The target was a GAF domain-containing protein from Faecalibaculum, possibly just one domain of it. The site comprised a short strand with neighboring loops and helices, and the binder was a 124-residue nanobody.

Target sequence: MNNTPDTLLAAQAQALCDTPHSLSAICNILALIYWSADSINWAGLYFTDPDGSLYLGPFVGKSACMEIAAGTGVVGTCASRKEPLLVPDVHAFPGHIACDSESRSEAVFPLMQDETVIAVLDIDCLQTDGITPDQFRSFQTIAGLIADLPAKEGNLRSGLSSAD

Starting nanobody: EVQLVESGGGLVRAGGSLRLSCAASLRASRLSIDSMGWFRQDPGKEREFVAAIYIANGITSYPDSVKGRFTISKDNARNAVYLQMNNLKPEDTAVYYCAVAVYDSDTGILPAYWGQGTQVTVSS

A model of the two together, with the target as the first chain:
Amino acid sequence: MNNTPDTLLAAQAQALCDTPHSLSAICNILALIYWSADSINWAGLYFTDPDGSLYLGPFVGKSACMEIAAGTGVVGTCASRKEPLLVPDVHAFPGHIACDSESRSEAVFPLMQDETVIAVLDIDCLQTDGITPDQFRSFQTIAGLIADLPAKEGNLRSGLSSAD
Amino acid sequence: EVQLVESGGGLVRAGGSLRLSCAASLRASRLSIDSMGWFRQDPGKEREFVAAIYIANGITSYPDSVKGRFTISKDNARNAVYLQMNNLKPEDTAVYYCAVAVYDSDTGILPAYWGQGTQVTVSS
């Protein structure tokens, strides 16, 4: 079937969005991504501050950098460019942010609200070139699903529910 | 579609200084430079990160082994970066490779490209 595992992954992520609890959906989607391939060793969100810097949100994997300076690293570059990025070898990336990570390749996706990046979805892989074009497209679809989750349930940035 | 021109390097006594240069030329408008910098390599070892600069915002990064001694700077008009290496030590002896991360807007891929390498030798 031409709707292979990547299409299935996005469909599974969409089903997880059927809830009033946006933070729960995000956490389940990150787990879905993390367990979708043996090579994925980290999946998470970084939330943007108004100055363009980012801070660590929900994630699955080893602990990571809690803050990213505006325009730095793969995540910061993604936020600045407002474009998805696929980095085949993070160890060859000048200015690599030294987090305690065994990661060798990385894909990042901006979560857009209108023209503003509200967060970055960050997915790391243990091998160079570890993220296929099909996976990249599927993760881009999933990033869009996360970006569309209703903010009224909770503050996506903080992960806390709004008071009713 | 990406070409790097490296210059500088050579033989210097401990405590001396050298300045490396690296200029990138991009042959397509879909390409843009994200960051540039240097790695160095001893024979039989992995390349070690030395210095980097993000082209858009000028933010620099260094490992502890060179911090305070090495300074990277950029010239946006030439797509060039310079590494000023001061107070050189024998352990700084290595081949220094310029690296550039280039974004391809058609694919979203951000690969790195490497120069041919420049020998730096610091005699005691």

Numbering ran sequentially along each chain, not by an antibody scheme. All structures and outcomes here were computed predictions, plausible but never verified by measurement. Each candidate was made from, and compared with, the best design so far, called the baseline.

## Candidate 1: p.Ile59Leu/p.Tyr103Phe

The binder's Ile59, in CDR2, rested on target Thr72, while Tyr103, in CDR3, lay against target Arg81, Glu83 and Leu85. When modeled, the two mutations appeared to impair binding. No reliable pose emerged, though losing the tyrosine hydroxyl beside charged residues may have mattered.

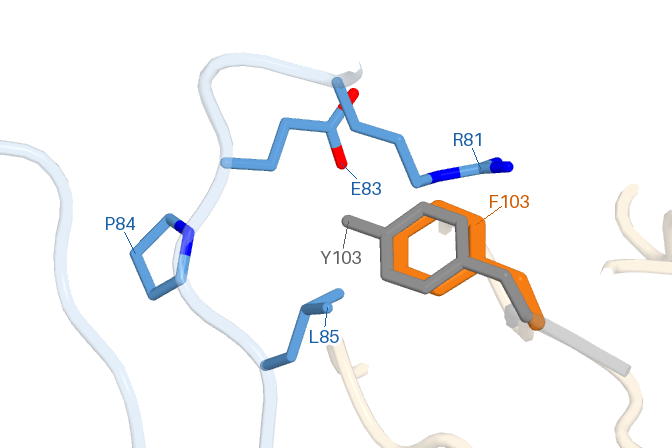
Binder p.Tyr103Phe, with the old side chain gray, the new one orange, and target Arg81, Glu83, Pro84 and Leu85 blue. In every panel, a dashed line is a polar contact in that particular model; the text follows the consensus of the predictions, so the two can differ.

## Candidate 2: p.Ser32Arg/p.Tyr54Arg

Ser32 in CDR1 hydrogen-bonded to target Arg81. Tyr54 in CDR2 touched target Thr72, Phe93 and Gly95 and hydrogen-bonded to the backbone of Gly73 and Gly95. Placed in the baseline, the arginines shifted predicted binding sharply for the worse. The pose was uncertain, but added positive charge near target Arg81 was a plausible liability.

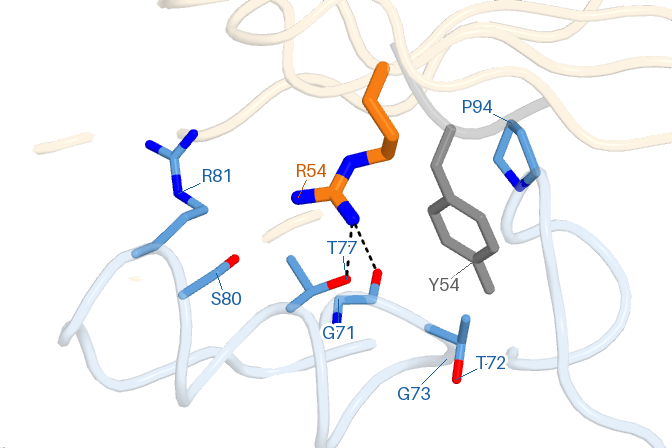
Binder p.Tyr54Arg with target Thr72, Gly73, Thr77 and Arg81.

## Candidate 3: p.Asp34Asn/p.Gly108Tyr

Asp34 in CDR1 hydrogen-bonded to target Thr77 and touched Phe93; Gly108 in CDR3 paired backbone to backbone with target Leu86. In the prediction, this mutant looked like a large improvement, and it became the baseline.

Binder Tyr108 kept the backbone bond and added packing against target Pro84 and Phe136, while binder Tyr103 gained a hydrogen bond to that proline's backbone. Asn34 only grazed the target. Covering a hydrophobic patch with a ring probably helped, although neither mutation was tested alone.

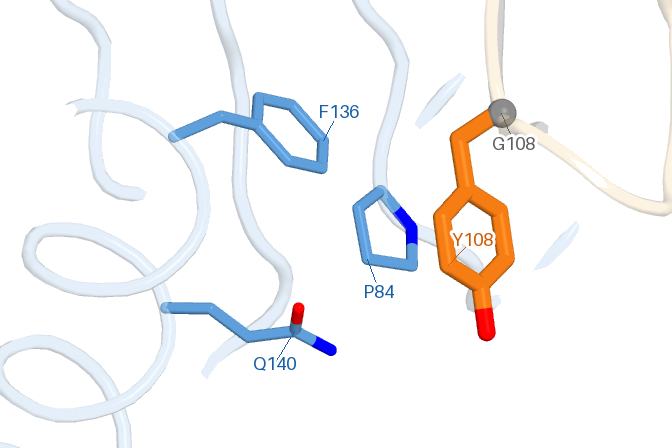
Binder p.Gly108Tyr with target Pro84, Phe136 and Gln140.

## Candidate 4: p.Asn34Asp/p.Tyr54Met

Binder Asn34 brushed target Thr77, Arg81 and Phe93, while binder Tyr54 retained its packing and its bond to target Gly73. The model suggested that these mutations left affinity lower than before.

Asp34 formed a salt bridge with target Arg81 and touched Phe93, but Met54 reached only target Gly95, which the binder's Phe49 no longer touched. The salt bridge apparently could not repay the lost tyrosine contacts.

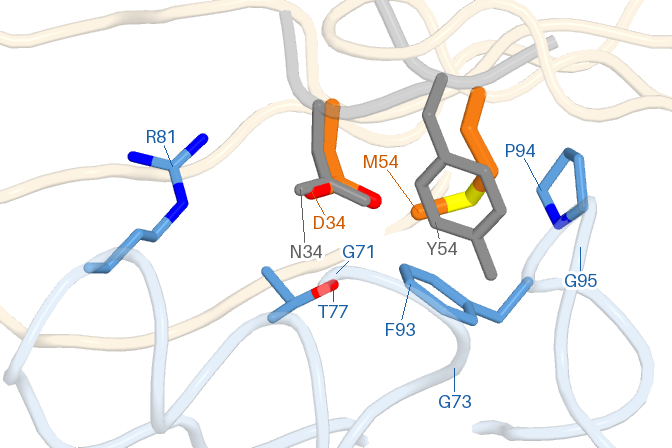
Binder p.Asn34Asp/p.Tyr54Met with target Thr77, Arg81, Phe93 and Gly95.

## Candidate 5: p.Gly37Pro/p.Tyr108Asp

Gly37 in CDR1 just reached target Pro94, and binder Tyr108 covered target Pro84 and Phe136. Computed binding for this variant showed a large loss relative to the baseline. No trustworthy contacts were available to explain it; proline may have strained the nanobody's backbone, and aspartate seemed ill suited to a hydrophobic patch.

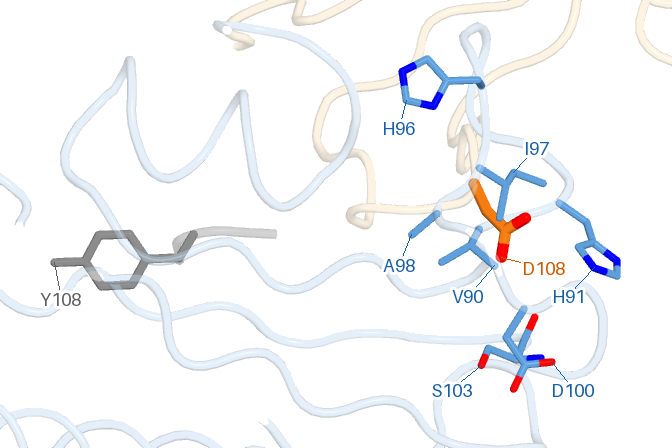
Binder p.Tyr108Asp overlaid on the baseline pose, with target Val90, His91, His96 and Ile97.

## Candidate 6: p.Ser35Gly/p.Tyr54Phe

Ser35 in CDR1 hydrogen-bonded to the backbone of target Pro94, as binder Tyr54 did to target Gly73. When both mutations entered the baseline, predicted binding weakened.

Binder Phe54 still packed against the target, but Gly35 scarcely reached it, and both hydrogen bonds vanished. Binder Asn57 also lost its bond to target Gly71, though binder Leu110 gained contact with target Leu85. Packing alone seemed a poor substitute for these polar contacts.

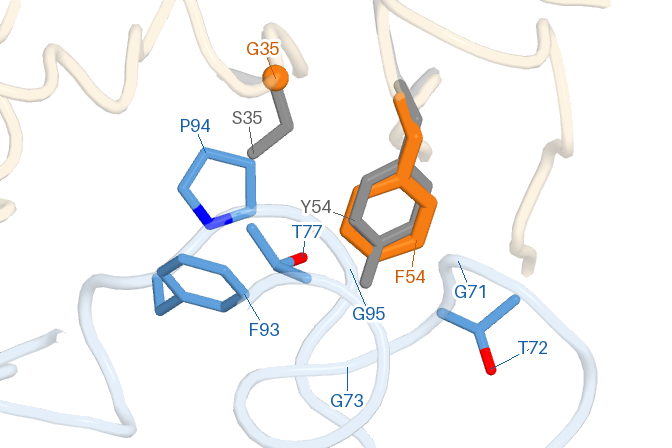
Binder p.Ser35Gly/p.Tyr54Phe with target Gly73, Phe93, Pro94 and Gly95.

## Candidate 7: p.Ser35Val/p.Ser61Thr

Binder Ser35 both touched and hydrogen-bonded to target Pro94; Ser61 in CDR2 had no stable contact. As modeled, the mutant looked like a step backward.

Val35 lay against target Phe93 and Pro94 without the hydrogen bond, a possible cause of the loss. Thr61 merely skimmed target Gly95, which binder Tyr54 stopped packing against, while binder Phe49 gained contact with target Pro94.

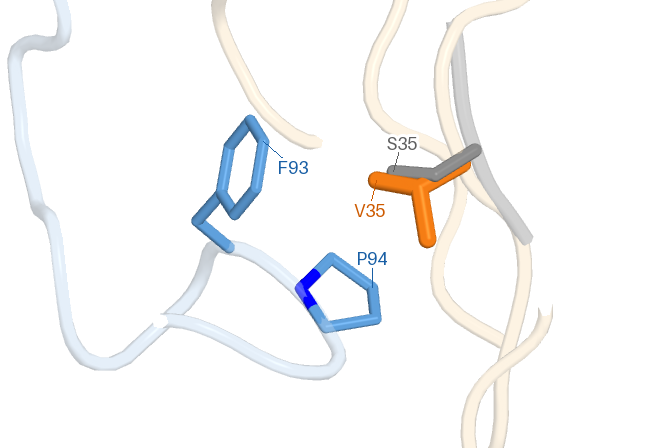
Binder p.Ser35Val with target Phe93 and Pro94.

## Candidate 8: p.Ser35Asn/p.Asp106Glu

Binder Ser35 held the backbone of target Pro94, whereas Asp106 in CDR3 had no lasting partner. The model put affinity higher than before, and both mutations joined the baseline.

Asn35 kept the hydrogen bond while also touching target Phe93. Binder Phe49 gained contact with target Pro94, though binder Tyr54 and Ala101 lost some packing. Since binder Glu106 remained unengaged, asparagine's mix of bonding and packing was the likelier, but unproven, explanation.

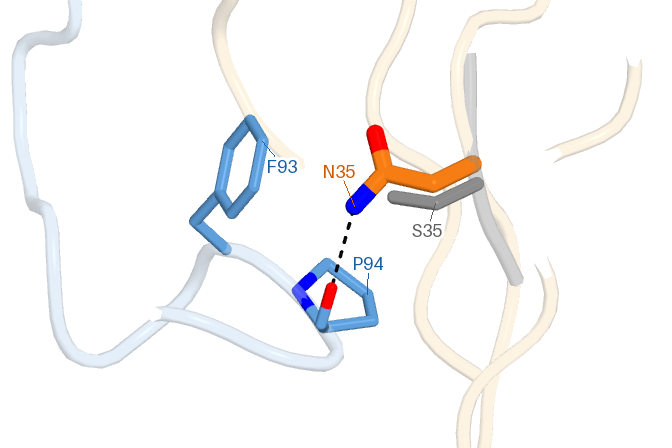
Binder p.Ser35Asn with target Phe93 and Pro94.

## Candidate 9: p.Asn34Ala/p.Ala101Leu

Binder Asn34 now hydrogen-bonded to target Thr77, and Ala101 in CDR3 lightly touched target Phe93 and Pro94. Together, the mutations moved predicted binding strongly in the unfavorable direction. The binder could not be placed confidently. Alanine lacked a hydrogen-bonding side chain, and leucine may have crowded the target loop.

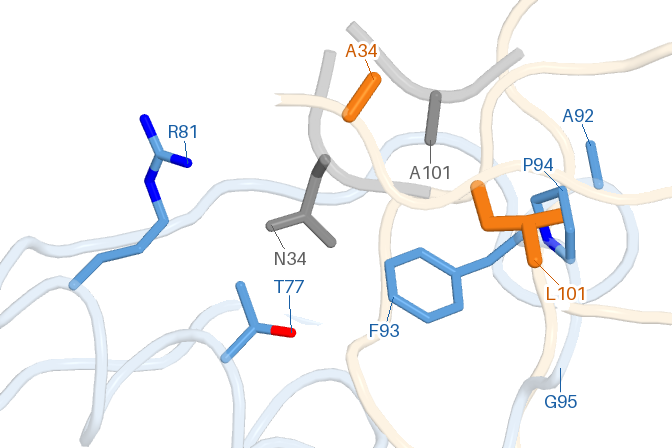
Binder p.Asn34Ala/p.Ala101Leu overlaid on the baseline pose, with target Thr77, Phe93 and Pro94.

## Candidate 10: p.Ala52Tyr/p.Tyr103Val

Ala52 in CDR2 sat against target Pro94. Binder Tyr103 spanned target Arg81, Glu83 and Leu85, hydrogen-bonding to Glu83 and the Pro84 backbone. The prediction looked like a large step backward, with no dependable pose. Tyrosine was perhaps too bulky for the alanine's place, and valine too short and nonpolar to replace tyrosine.

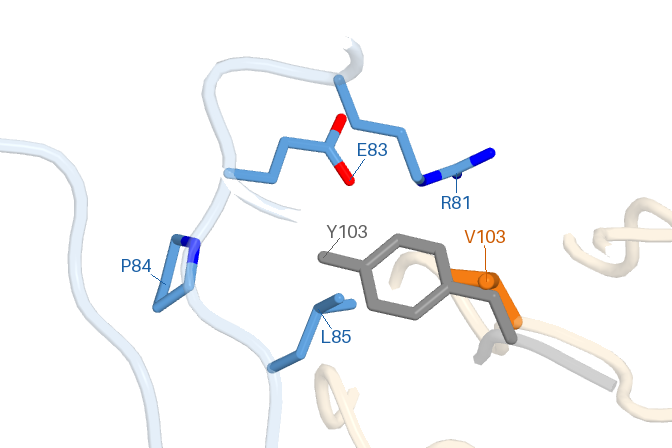
Binder p.Tyr103Val with target Arg81, Glu83, Pro84 and Leu85.

## Candidate 11: p.Tyr54Trp/p.Tyr108Phe

Binder Tyr54 touched target Thr72 and Phe93 and bonded to the Gly73 and Gly95 backbone; binder Tyr108 covered target Pro84 and Phe136. For this variant, computed binding came out below the baseline.

Binder Phe108 preserved its predecessor's contacts. Trp54 traded the backbone bonds for one to target Thr77, and binder Asn57 lost its bond to target Gly71. That pointed to tryptophan as the likelier cause.

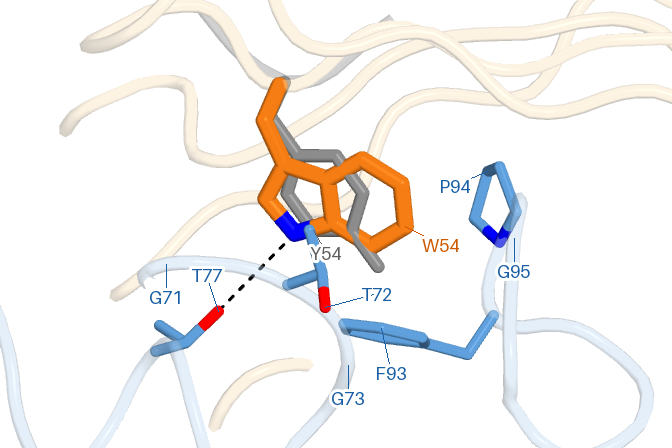
Binder p.Tyr54Trp with target Thr72, Gly73, Thr77 and Gly95.

## Candidate 12: p.Gly37Glu/p.Ala112Met

Binder Gly37 grazed target Pro94, and Ala112 in CDR3 rested on target Ala92. With these mutations introduced, predicted binding was greatly weakened. The pose remained unresolved, but long side chains may have found no room beside this part of the target.

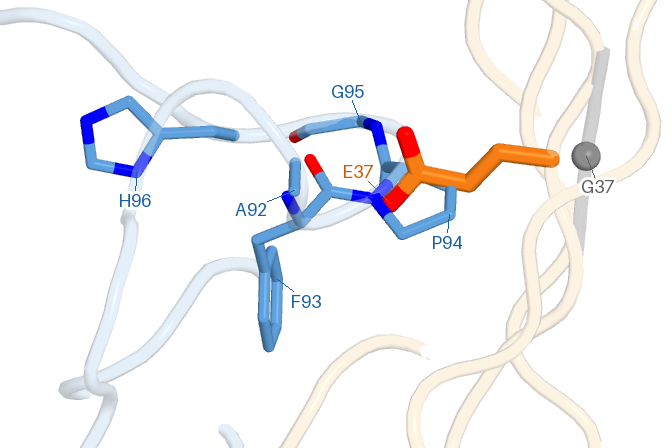
Binder p.Gly37Glu overlaid on the baseline pose, with target Ala92, Phe93 and Pro94.

## Candidate 13: p.Ser32Trp/p.Ile109Thr

Binder Ser32 hydrogen-bonded to target Arg81, and Ile109 in CDR3 lay across target Leu86 and Pro88. The modeled pair appeared to impair binding.

Binder Trp32 found no steady partner, and Thr109 retained only target Leu86. Binder Asn57 lost its bond to target Gly71, while binder Ala101 regained target Phe93. The lost contacts probably outweighed that recovery.

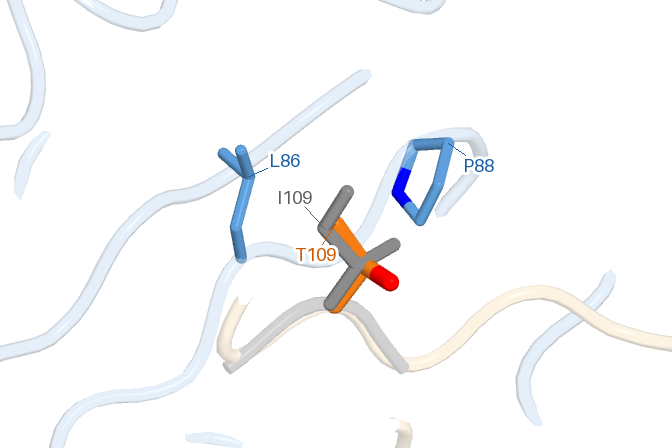
Binder p.Ile109Thr with target Leu86 and Pro88.

## Candidate 14: p.Ser32Thr/p.Tyr54Leu

Binder Ser32 engaged target Arg81, while binder Tyr54 bridged the backbone of target Gly73 and Gly95. In the baseline, these mutations shifted expected binding far downward. No convincing pose was found, although leucine's lack of both ring and hydroxyl offered a possible reason.

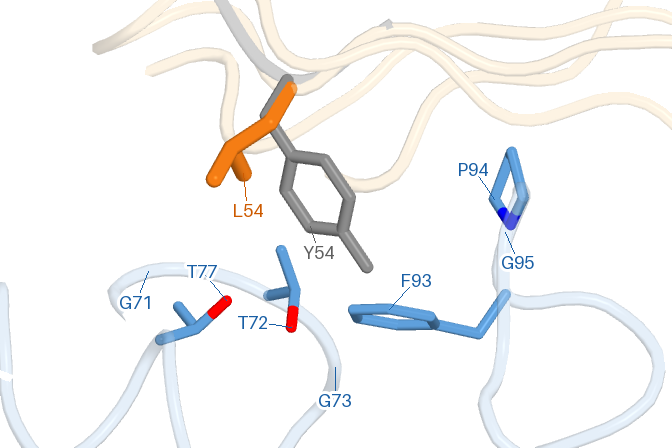
Binder p.Tyr54Leu overlaid on the baseline pose, with target Thr72, Gly73, Phe93 and Gly95.

## Candidate 15: p.Leu110Tyr/p.Pro111Thr

In CDR3, Leu110 paired with the backbone of target Leu86 and touched Val87 and Phe93; binder Pro111 met target Pro88. The modeled mutant looked like a major setback.

Tyr110 kept those contacts and added target Thr77 and Leu85, but binder Thr111 disengaged, and binder Phe49, Tyr54 and Asn57 all lost contacts. The larger ring may have displaced the rest of the interface, or removing proline may have loosened CDR3.

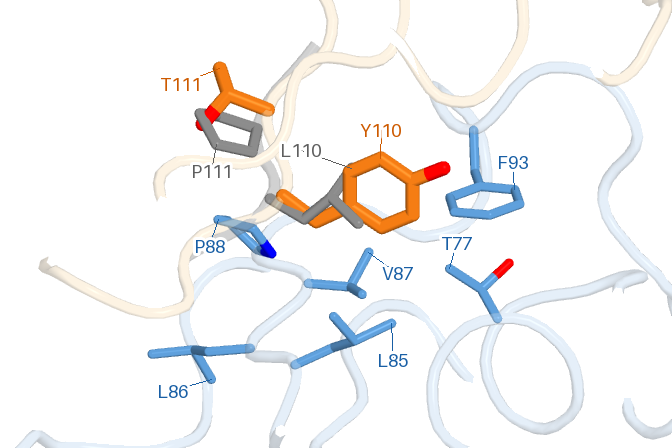
Binder p.Leu110Tyr/p.Pro111Thr with target Thr77, Leu85, Val87, Pro88 and Phe93.

## Candidate 16: p.Gly37Tyr/p.Tyr54Gly

Binder Gly37 lay at the edge of target Pro94, and binder Tyr54 linked the target loops carrying Gly73 and Gly95. The model suggested much lower affinity and gave no reliable pose. Adding bulk in a possibly tight space while removing a well-connected side chain could have explained it.

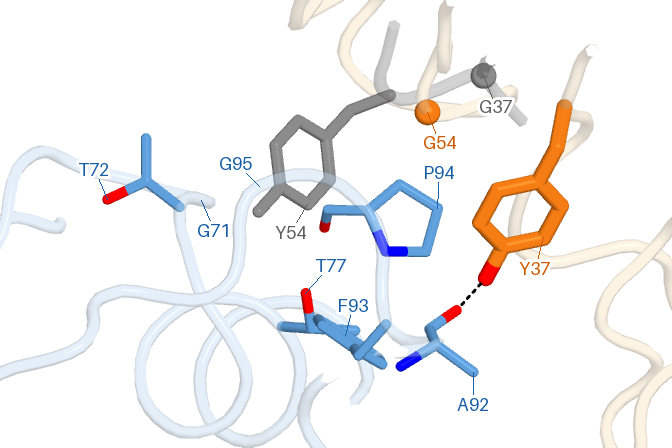
Binder p.Gly37Tyr/p.Tyr54Gly with target Thr72, Phe93, Pro94 and Gly95.

## What the predictions favored

The best design was candidate 8, carrying p.Asp34Asn/p.Ser35Asn/p.Asp106Glu/p.Gly108Tyr. Its predicted binding was far better than the starting nanobody's, with moderate confidence in the interface.

Final nanobody: EVQLVESGGGLVRAGGSLRLSCAASLRASRLSINNMGWFRQDPGKEREFVAAIYIANGITSYPDSVKGRFTISKDNARNAVYLQMNNLKPEDTAVYYCAVAVYDSETYILPAYWGQGTQVTVSS

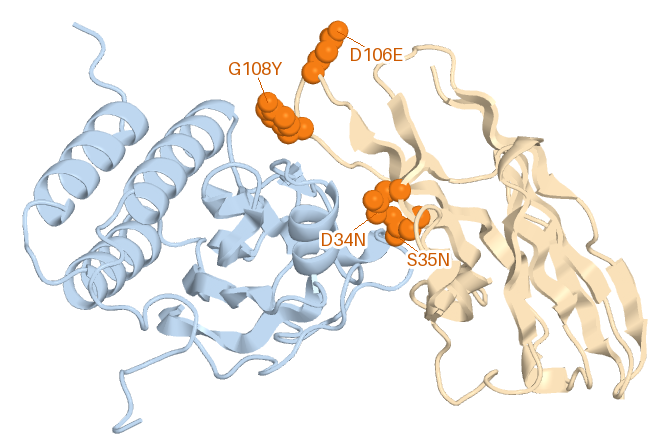
The final complex, with the target pale blue, the binder pale orange, and side chains differing from the start as orange spheres.

Because mutations always came in pairs, preferences at single positions remained inferences. The predictions favored a CDR3 that paired its backbone with target Leu86 through positions 108 and 110. Around that pairing, they favored an aromatic ring at binder position 108 over target Pro84 and Phe136, nonpolar binder Ile109, Leu110 and Pro111 along target Leu86 to Pro88, and binder Tyr103 beside target Arg81 and Glu83.

At the target's loops, they favored side chains that both packed and hydrogen-bonded to exposed backbone: asparagine at binder position 35 and tyrosine at 54. Every candidate replacing that tyrosine fared worse. The binder's small, polar Ser32 and Asn34 bonded to target Arg81 and Thr77, while its framework aromatics Phe39, Phe49 and Trp114 cradled target Ala92, Pro94 and Gly95.

The predictions disfavored candidates that replaced binder Gly37 or enlarged binder Ser32, Ala52, Ala101, Leu110 or Ala112. Keeping small residues opposite target Ala92 to Pro94 seemed to leave that stretch the room it needed.